# Side-chain swaps in an antibody against a Bradyrhizobium spike base protein

The target is a Bradyrhizobium spike base protein of the RCAP_Rcc01079 family, possibly one domain of it: MAPRPGAALRGDTTGIRSAAAVDISSTDATLTNITRGLYVGVSGNVVVQFSDDADSATVTLKNLVAGVWHPIQVQKIIKSGTTATDIVAGY

The starting antibody Fv, numbered sequentially along each chain, is: VH: EVQLVESGGGLVQPGGSLRLSCAASGFSLGGQGMHWVRQAPGKGLEWVAYIAGFGVGTSYADSVKGRFTISADTSKNTAYLQMNSLRAEDTAVYYCARRSVGYDRDDDDLYALGLDYWGQGTLVTVSS VL: DIQMTQSPSSLSASVGDRVTITCRASQSTVIYVAWYQQKPGKAPKLLIYSTSRLESGVPSRFSGSRSGTDFTLTISSLQPEDFATYYCQQQYGMTLTFGQGTKVEIK

The predicted pose of the binder on its target:
């Protein structure tokens, strides 16, 4: 069975080459590139879309662990429902 | 092949300083980060410090805060533990250990993978 | 602070016995635990991660489980090479906490 695109993100974070803070204090964040990873400084949920298309479904990534790079590939982080803070995107 | 090699242990007097090194090979520290864990003779494991990849976060056990500093040099693929104001209770074998994490989006679960690779340890003895 | 209270501190068992080691977390927020085996003079070795997942190369006689705040490592049929000290470990944020260890002695 071929994996669905973006469905099962198993791997490591060795491909991340740079990091940039994500600001969702006022609005959703549309990232300039698809991330290779996400880091959170405070544990919580992160609501994402895998496309910046307005019709794309949101997905809640539950219980991201603080202080850890997660191998998550997304293009948009949604303010509403996101409870994790100090979010950093890795590319 | 993943390897972690600690160095820099030795005998030091109370109040002294040592710097431990953890050289990594077979993977890049950039995205992985590094833990230090110590074990006093005949005692259990005690977590000491952590640095996240790209230096975006550090944390320390209460017993070492203000005395120990963790750092990393990604160009040398090496993590460091600077230990100052050493005390007799800091006597231990010091391990560095790698953590990785997996995420399975289909299950909406985050998997903590534990400390999957450990170095051989380096002995620090703090004694008059 | 999260504490991991591991029991027993030591046990003695025969080859073939079923051995059970328990760690109790002080807070219900702990849902993932790792288990390590350590032989004298060696670094710890990861056995179980994410409470119940077996690390590659670890024999299937090892298993992990959770009931509430109690986490259990089971060795279904103890072998001579299983003489070791076992540790549980949890992670909260950027900190780790180990149990105090359980020494398993083969009769």
């Amino acid at each position: 069975m071929a994996p669905r695109p973006g469905a099962a993100l198993r791997g490591d974070t060795t491909g991340i080459r740079s990091a940039a803070a994500v600001d969702i204090s006022s609005t959703d964040a549309t990232l300039t590139n698809i991330t290779r990873g996400l880091y959170v400084g405070v544990s919580g949920n992160v609501v994402v879309q895998f496309s910046d298309d307005a019709d794309s479904a949101t997905v809640t990534l539950k219980n991201l662990v603080a202080g850890v790079w997660h191998p998550i590939q997304v293009q948009k982080i949604i303010k509403s429902g996101t409870t994790a803070t100090d979010i950093v995107a890795g590319y | 092949e993943v390897q972690l090699v600690e160095s820099g242990g030795g005998l030091v007097q109370p109040g002294g300083s040592l710097r431990l090194s953890c050289a990594a090979s077979g993977f890049s520290l950039g995205g992985q980060g590094m833990h230090w864990v110590r074990q006093a003779p005949g005692k259990g494991l005690e977590w000491v410090a952590y640095i996240a990849g790209f230096g975006v976060g550090t944390s320390y056990a209460d017993s070492v805060k203000g005395r120990f500093t963790i750092s990393a040099d990604t160009s040398k693929n090496t993590a460091y533990l600077q230990m100052n104001s050493l005390r007799a209770e800091d006597t231990a074998v010091y391990y560095c250990a790698r953590r990785s994490v997996g995420y399975d989006r289909d299950d909406d679960d985050l998997y903590a993978l534990g400390l999957d690779y450990w170095g051989q340890g380096t002995l620090v003895t703090v004694s008059s | 602070d999260i504490q991991m209270t591991q029991s027993p501190s030591s046990l003695s068992a025969s080859v073939g016995d079923r051995v059970t080691i328990t760690c109790r977390a002080s807070q219900s927020t702990v849902i993932y635990v790792a288990w390590y085996q350590q032989k004298p003079g060696k670094a710890p070795k990861l056995l179980i991660y994410s409470t119940s997942r077996l690390e590659s190369g670890v024999p299937s006689r090892f298993s992990g489980s959770r009931s509430g705040t109690d986490f259990t490592l089971t060795i279904s049929s103890l072998q001579p090479e299983d003489f070791a000290t076992y540790y549980c470990q949890q992670q909260y944020g950027m900190t780790l906490t180990f149990g105090q260890g359980t020494k398993v002695e083969i009769k």

Every structure and outcome here is computed, and none comes from a binding measurement.

## Step 1: heavy-chain Ala52Leu / light-chain Ile31Asn

What do swaps in CDR-H2 and CDR-L1 do for a starting antibody with no reliably modelled pose? The variant scores below the start and is dropped. Its pose is also uncertain, so contacts cannot explain why.

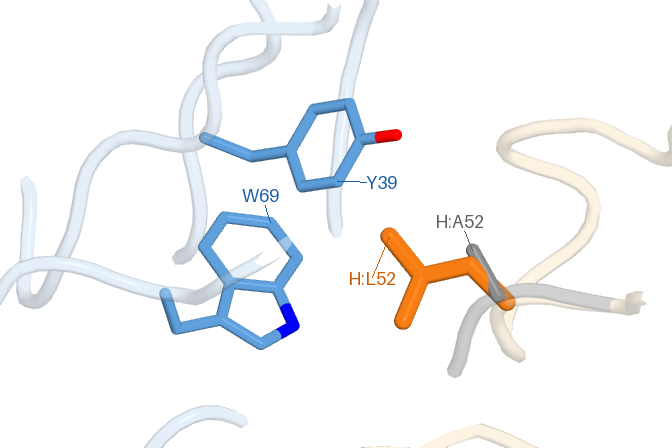
Heavy-chain Ala52Leu (old side chain gray, new orange) near target Tyr39 and Trp69 (blue), with the old binder overlaid on the new pose. In every panel, a dashed line is a polar contact in that particular model; some don't hold up in repeat predictions, and the text doesn't count them.

## Step 2: heavy-chain Val56Ser/Asp106Lys

How does a polar CDR-H2 residue fare alongside a CDR-H3 charge reversal? The pair is predicted to be harmful, with no trustworthy contacts before or after.

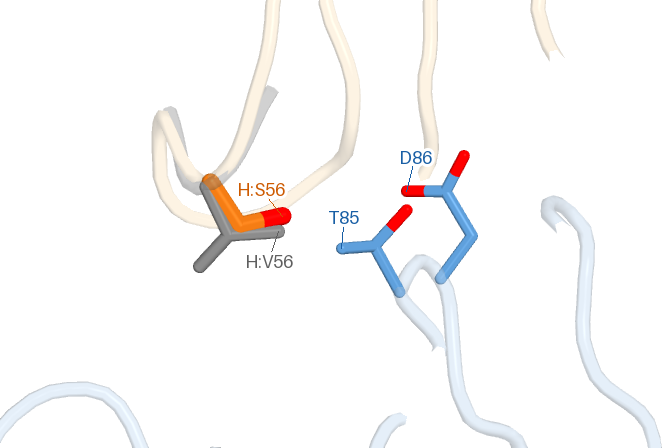
Heavy-chain Val56Ser near target Thr85 and Asp86, with the old binder overlaid on the new pose.

## Step 3: heavy-chain Gly53Tyr

What if a flexible CDR-H2 glycine becomes aromatic? The result is inferior to the start by the score, and its placement remains unsettled.

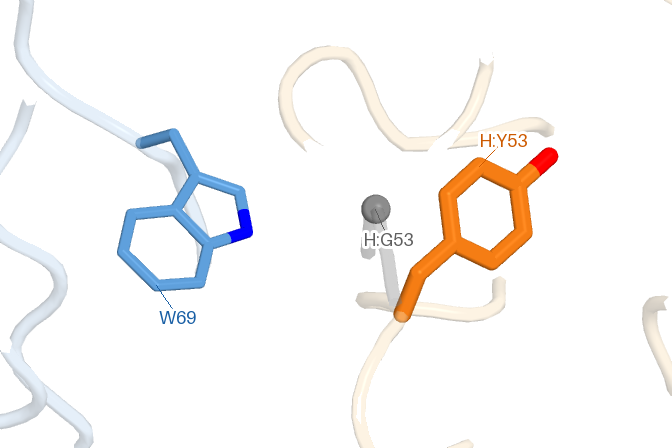
Heavy-chain Gly53Tyr near target Trp69.

## Step 4: heavy-chain Phe54Tyr/Tyr111Leu

Does it matter if CDR-H2 gains a hydroxyl while CDR-H3 loses a ring? This variant is predicted to bind more weakly than the start, again without a dependable pose.

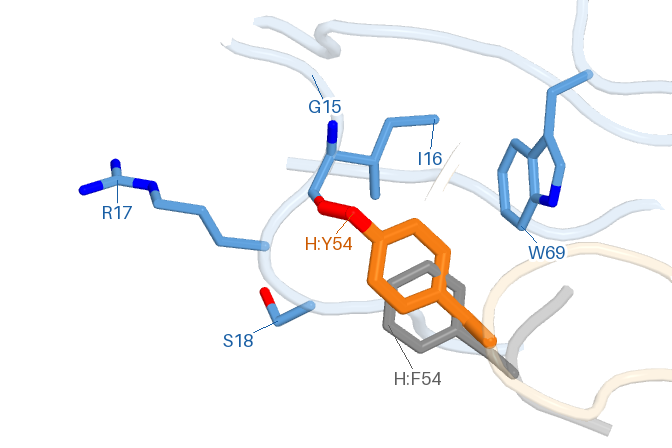
Heavy-chain Phe54Tyr near target Gly15 through Ser18 and Trp69.

## Step 5: heavy-chain Tyr50Ser/Val101Tyr / light-chain Arg53Tyr/Gln91Leu

What comes of changing the second and third CDRs of both chains? The design scores below the start, and its docking is too uncertain to suggest a cause.

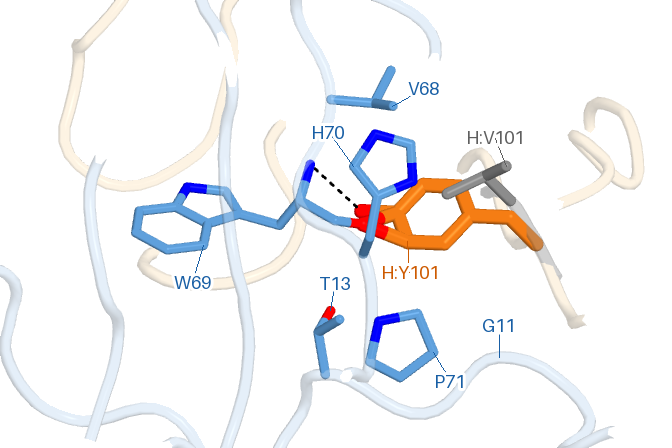
Heavy-chain Val101Tyr near target Val68 through Pro71.

## Step 6: heavy-chain Ala52Ile/Arg105Lys

What about a branched CDR-H2 side chain and a different positive residue in CDR-H3? Together they are predicted to be harmful. No clear pose emerges, and the start remains the best design so far.

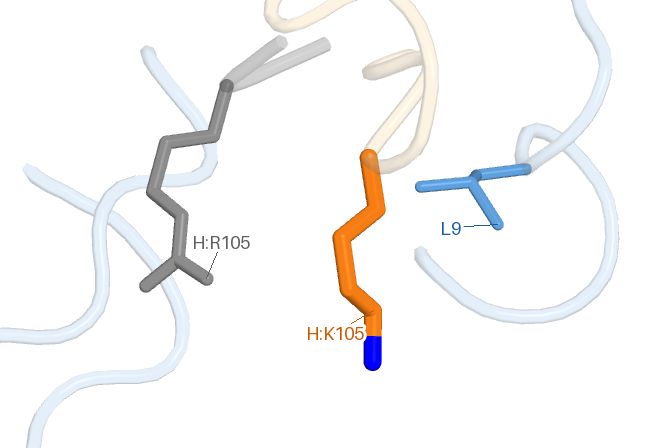
Heavy-chain Arg105Lys near target Leu9, with the old binder overlaid on the new pose.

## Step 7: heavy-chain Gly26Tyr/Gly102Tyr/Asp108Asn/Leu110Phe

What happens when CDR-H1 and CDR-H3, still without assignable contacts, gain three rings and shed a negative charge? The design is superior by the score, and all four swaps are carried forward.

A credible pose now appears. Heavy-chain Asn108 and Phe110 both form backbone-to-backbone hydrogen bonds with target Lys62. The asparagine rests against target Val59, and the phenylalanine nestles among target Leu61, Leu64, His70 and Ile72. Neither new tyrosine makes a lasting contact. A ring on this largely hydrophobic patch plausibly anchors CDR-H3, although no single swap can be credited.

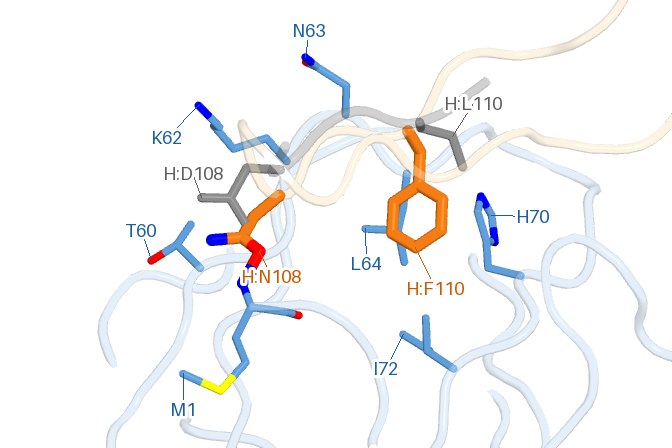
Heavy-chain Leu110Phe/Asp108Asn near target Lys62, Leu64, His70 and Ile72.

## Step 8: heavy-chain Tyr50Phe/Ser100Ile/Ala112Ser / light-chain Gly93Gln

Heavy-chain Tyr50 hydrogen-bonds to the target's Gly67 backbone, heavy-chain Ser100 grazes target Gly11, heavy-chain Ala112 lies against target Val65, and light-chain Gly93 brushes target Ala66. What does replacing all four do?

The variant scores about level with the best design so far and is not kept. Light-chain Gln93 hydrogen-bonds to target Ser43, and heavy-chain Ile100 meets target Leu9 and Arg10. However, heavy-chain Phe50 loses the hydrogen bond and heavy-chain Ser112 loses steady contact. Gains and losses may cancel.

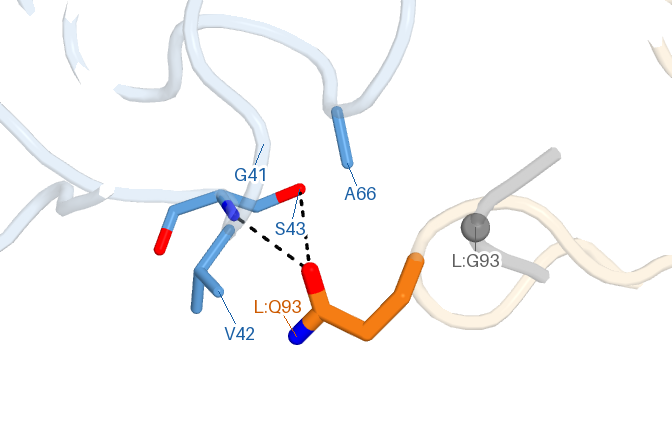
Light-chain Gly93Gln near target Val42, Ser43 and Ala66.

## Step 9: heavy-chain Asp109Glu

This CDR-H3 aspartate touches target Lys62 and Asn63, hydrogen-bonding to the latter. What does one more methylene do?

It is predicted to stabilize the complex and is kept. The glutamate lies along target Lys62, while target Asn63 now bonds to light-chain Tyr32 and the backbone of heavy-chain Phe110. Since the charge is unchanged, the longer side chain may work by freeing that asparagine for other partners.

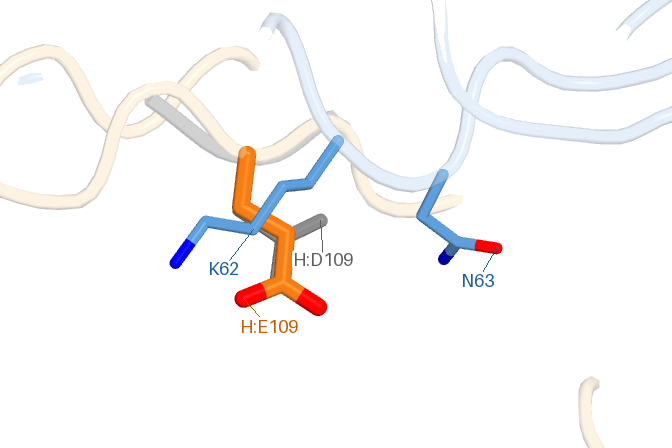
Heavy-chain Asp109Glu near target Lys62 and Asn63.

## Step 10: light-chain Ser56Phe

This CDR-L2 serine has no persistent target contact. Does a ring there make a difference?

The swap is predicted to be harmless but brings no clear gain, so serine stays. The phenylalanine only skims target Arg4, probably too lightly to matter.

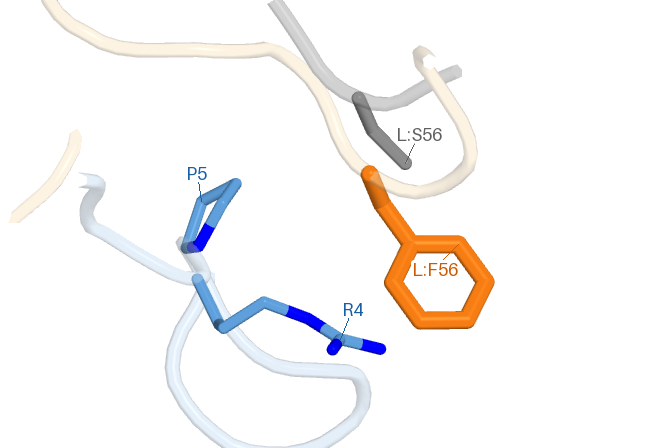
Light-chain Ser56Phe near target Arg4 and Pro5.

## Step 11: heavy-chain Tyr111Ile

This CDR-H3 tyrosine just reaches target Val65. How does isoleucine compare?

The two are about equal by the score, and tyrosine stays. Isoleucine has no steady contact, heavy-chain Val101 and Phe110 pick up target Pro71, and light-chain Tyr32 loses its packing against target Asn63. The swapped side chain seems peripheral in this pose.

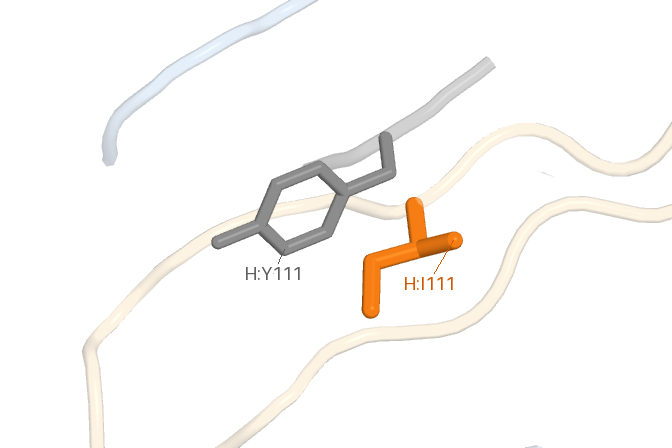
Heavy-chain Tyr111Ile, with no target residue close enough to draw.

## Step 12: heavy-chain Gln32Tyr/Tyr102Gly

The CDR-H1 glutamine brushes target Thr13 and Trp69, while the CDR-H3 tyrosine holds no steady contact. What if the first gains a ring and the second reverts to glycine?

The variant is predicted to bind more tightly and becomes the best design so far. Heavy-chain Tyr32 sits against target Gly11 and hydrogen-bonds to its backbone, while heavy-chain Gly102 grazes target Leu9. Heavy-chain Arg99 gains a bond to the target's Ala66 backbone, and heavy-chain Tyr103 moves from target Leu61 to Leu9. The new bonds, a more flexible CDR-H3, or both could be responsible.

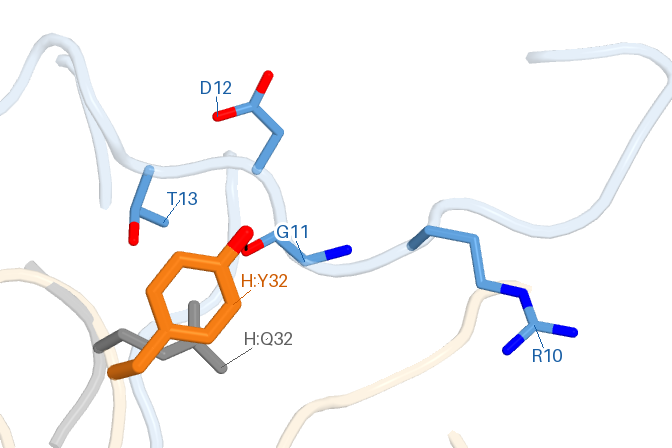
Heavy-chain Gln32Tyr near target Arg10 through Thr13.

## Step 13: heavy-chain Asn108Pro/Phe110Trp

Both old residues pair with the backbone of target Lys62, and the phenylalanine covers target Leu9, Leu61, Leu64, His70 and Ile72. What do proline and a larger ring do here?

They score far below the best design so far and are discarded. The proline scarcely reaches target Lys62, the tryptophan has no stable contact, and heavy-chain Asp107 also loses its bond to that lysine. Proline lacks a backbone NH and restricts the loop, while tryptophan may be too bulky for the patch. Either could dislodge the anchor.

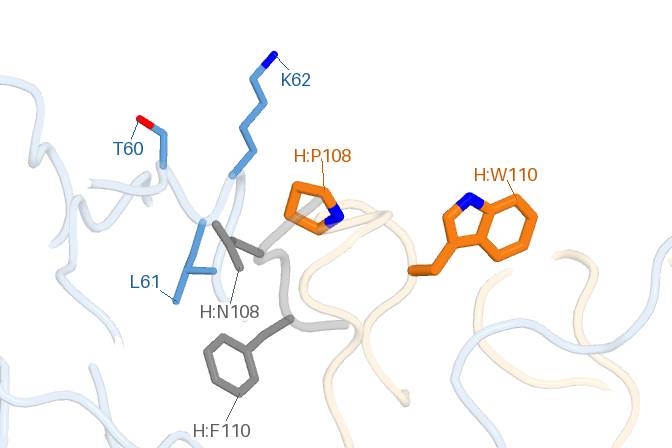
Heavy-chain Phe110Trp/Asn108Pro near target Thr60, Leu61 and Lys62, with the old binder overlaid on the new pose.

## Step 14: heavy-chain Gly31Asp/Ala52Leu

The CDR-H1 glycine bonds through its backbone to target Thr13, and the CDR-H2 alanine touches target Tyr39. What follows from adding an acid and a larger hydrophobic group?

The pair is predicted to be helpful and is carried forward. In a shifted pose, heavy-chain Asp31 forms a salt bridge with target Arg36 and a hydrogen bond to the target's Ile16 backbone. Heavy-chain Leu52 spreads across target Tyr39, Val68 and Trp69. Charge pairing and fuller packing apparently outweigh hydrogen bonds lost at heavy-chain Tyr32 and Gly53. The same leucine was part of a losing pair in step 1, so any benefit probably depends on the accompanying residues.

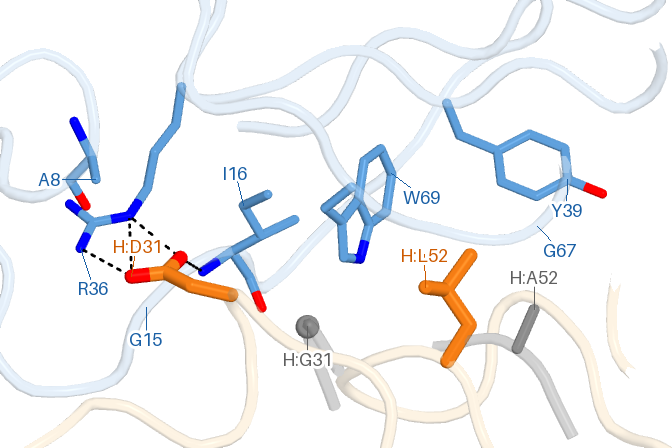
Heavy-chain Gly31Asp/Ala52Leu near target Ile16, Arg36, Tyr39 and Trp69.

## Step 15: heavy-chain Asp107Tyr / light-chain Gly93Val

The CDR-H3 aspartate bonds through its backbone to target Lys62, and the CDR-L3 glycine lightly touches target Ala66 and Gly67. How does added bulk at both sites fare?

It is predicted to destabilize the complex greatly and is rejected. No reliable pose remains to show why. Losing an acid near the lysine may contribute. Size alone at light-chain position 93 is a weaker explanation, since glutamine was accommodated there in step 8.

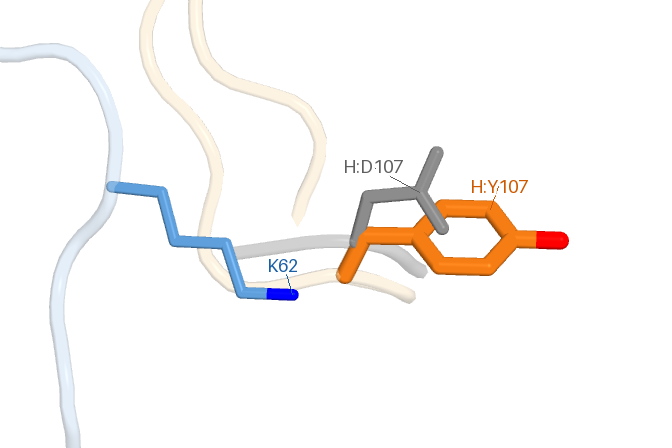
Heavy-chain Asp107Tyr near target Lys62.

## Step 16: heavy-chain Gly30Ser/Asp31Gly/Arg99Phe/Tyr103Phe

In CDR-H1, the old glycine grazes target Ile16 and Trp69, and the aspartate pairs with target Arg36. In CDR-H3, the arginine leans on target Val68, and the tyrosine skims target Pro3 and Leu61. What does exchanging all four do?

The variant is inferior by the score and is not kept. The pose shifts, with heavy-chain Ser30 hydrogen-bonding to target Ile16 and Trp69. Heavy-chain Phe99 still meets target Val68, heavy-chain Phe103 pairs backbones with target Leu9, and heavy-chain Asp116 gains a salt bridge to target Arg10. Losing the bridge to target Arg36 may outweigh these gains, though that swap is not isolated.

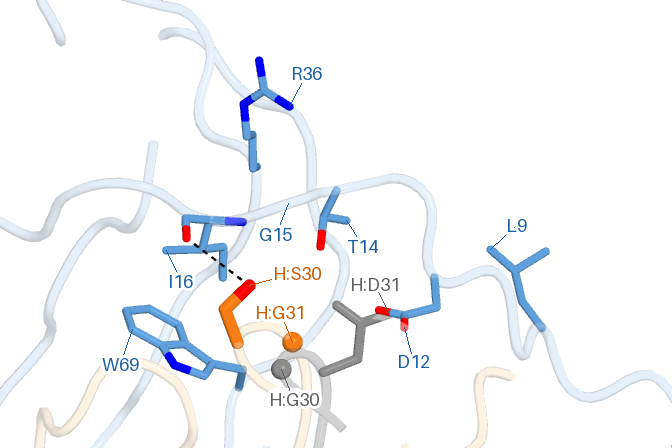
Heavy-chain Asp31Gly/Gly30Ser near target Ile16, Arg36 and Trp69.

## The resulting design

Which design is best overall? It is the one from step 14, which scores far above the start and has a confidently modelled interface. It carries heavy-chain Gly26Tyr/Gly31Asp/Gln32Tyr/Ala52Leu/Asp108Asn/Asp109Glu/Leu110Phe and an unchanged light chain.

Its sequence is: VH: EVQLVESGGGLVQPGGSLRLSCAASYFSLGDYGMHWVRQAPGKGLEWVAYILGFGVGTSYADSVKGRFTISADTSKNTAYLQMNSLRAEDTAVYYCARRSVGYDRDDNEFYALGLDYWGQGTLVTVSS VL: DIQMTQSPSSLSASVGDRVTITCRASQSTVIYVAWYQQKPGKAPKLLIYSTSRLESGVPSRFSGSRSGTDFTLTISSLQPEDFATYYCQQQYGMTLTFGQGTKVEIK

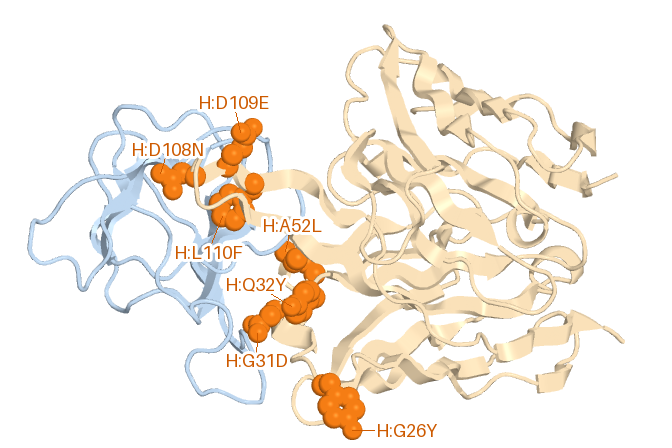
The whole final complex, with the target pale blue, the binder pale orange and side chains that differ from the start as orange spheres.

## What does this target want from a binder?

The predictions favor a CDR-H3 whose backbone bonds to target Lys62 at heavy-chain positions 107, 108 and 110. They favor phenylalanine at heavy-chain 110, against target Leu64, His70 and Ile72, and glutamate over aspartate at heavy-chain 109, the only gain traced to a single swap.

Around that anchor, they favor an acid at heavy-chain 31 facing target Arg36, together with leucine at heavy-chain 52 on target Tyr39, Val68 and Trp69. Several original residues also carry the modelled interface: heavy-chain Phe54 and Val101 supply hydrophobic packing, while heavy-chain Tyr50 and light-chain Tyr32 hydrogen-bond to target Gly67 and Asn63, respectively.

They weigh most heavily against heavy-chain Asn108Pro/Phe110Trp and against heavy-chain Asp107Tyr combined with light-chain Gly93Val, both of which alter the stretch that grips target Lys62. They also give no reason to trade established hydrogen bonds or salt bridges simply for more contacts, since some such trades score level or lower.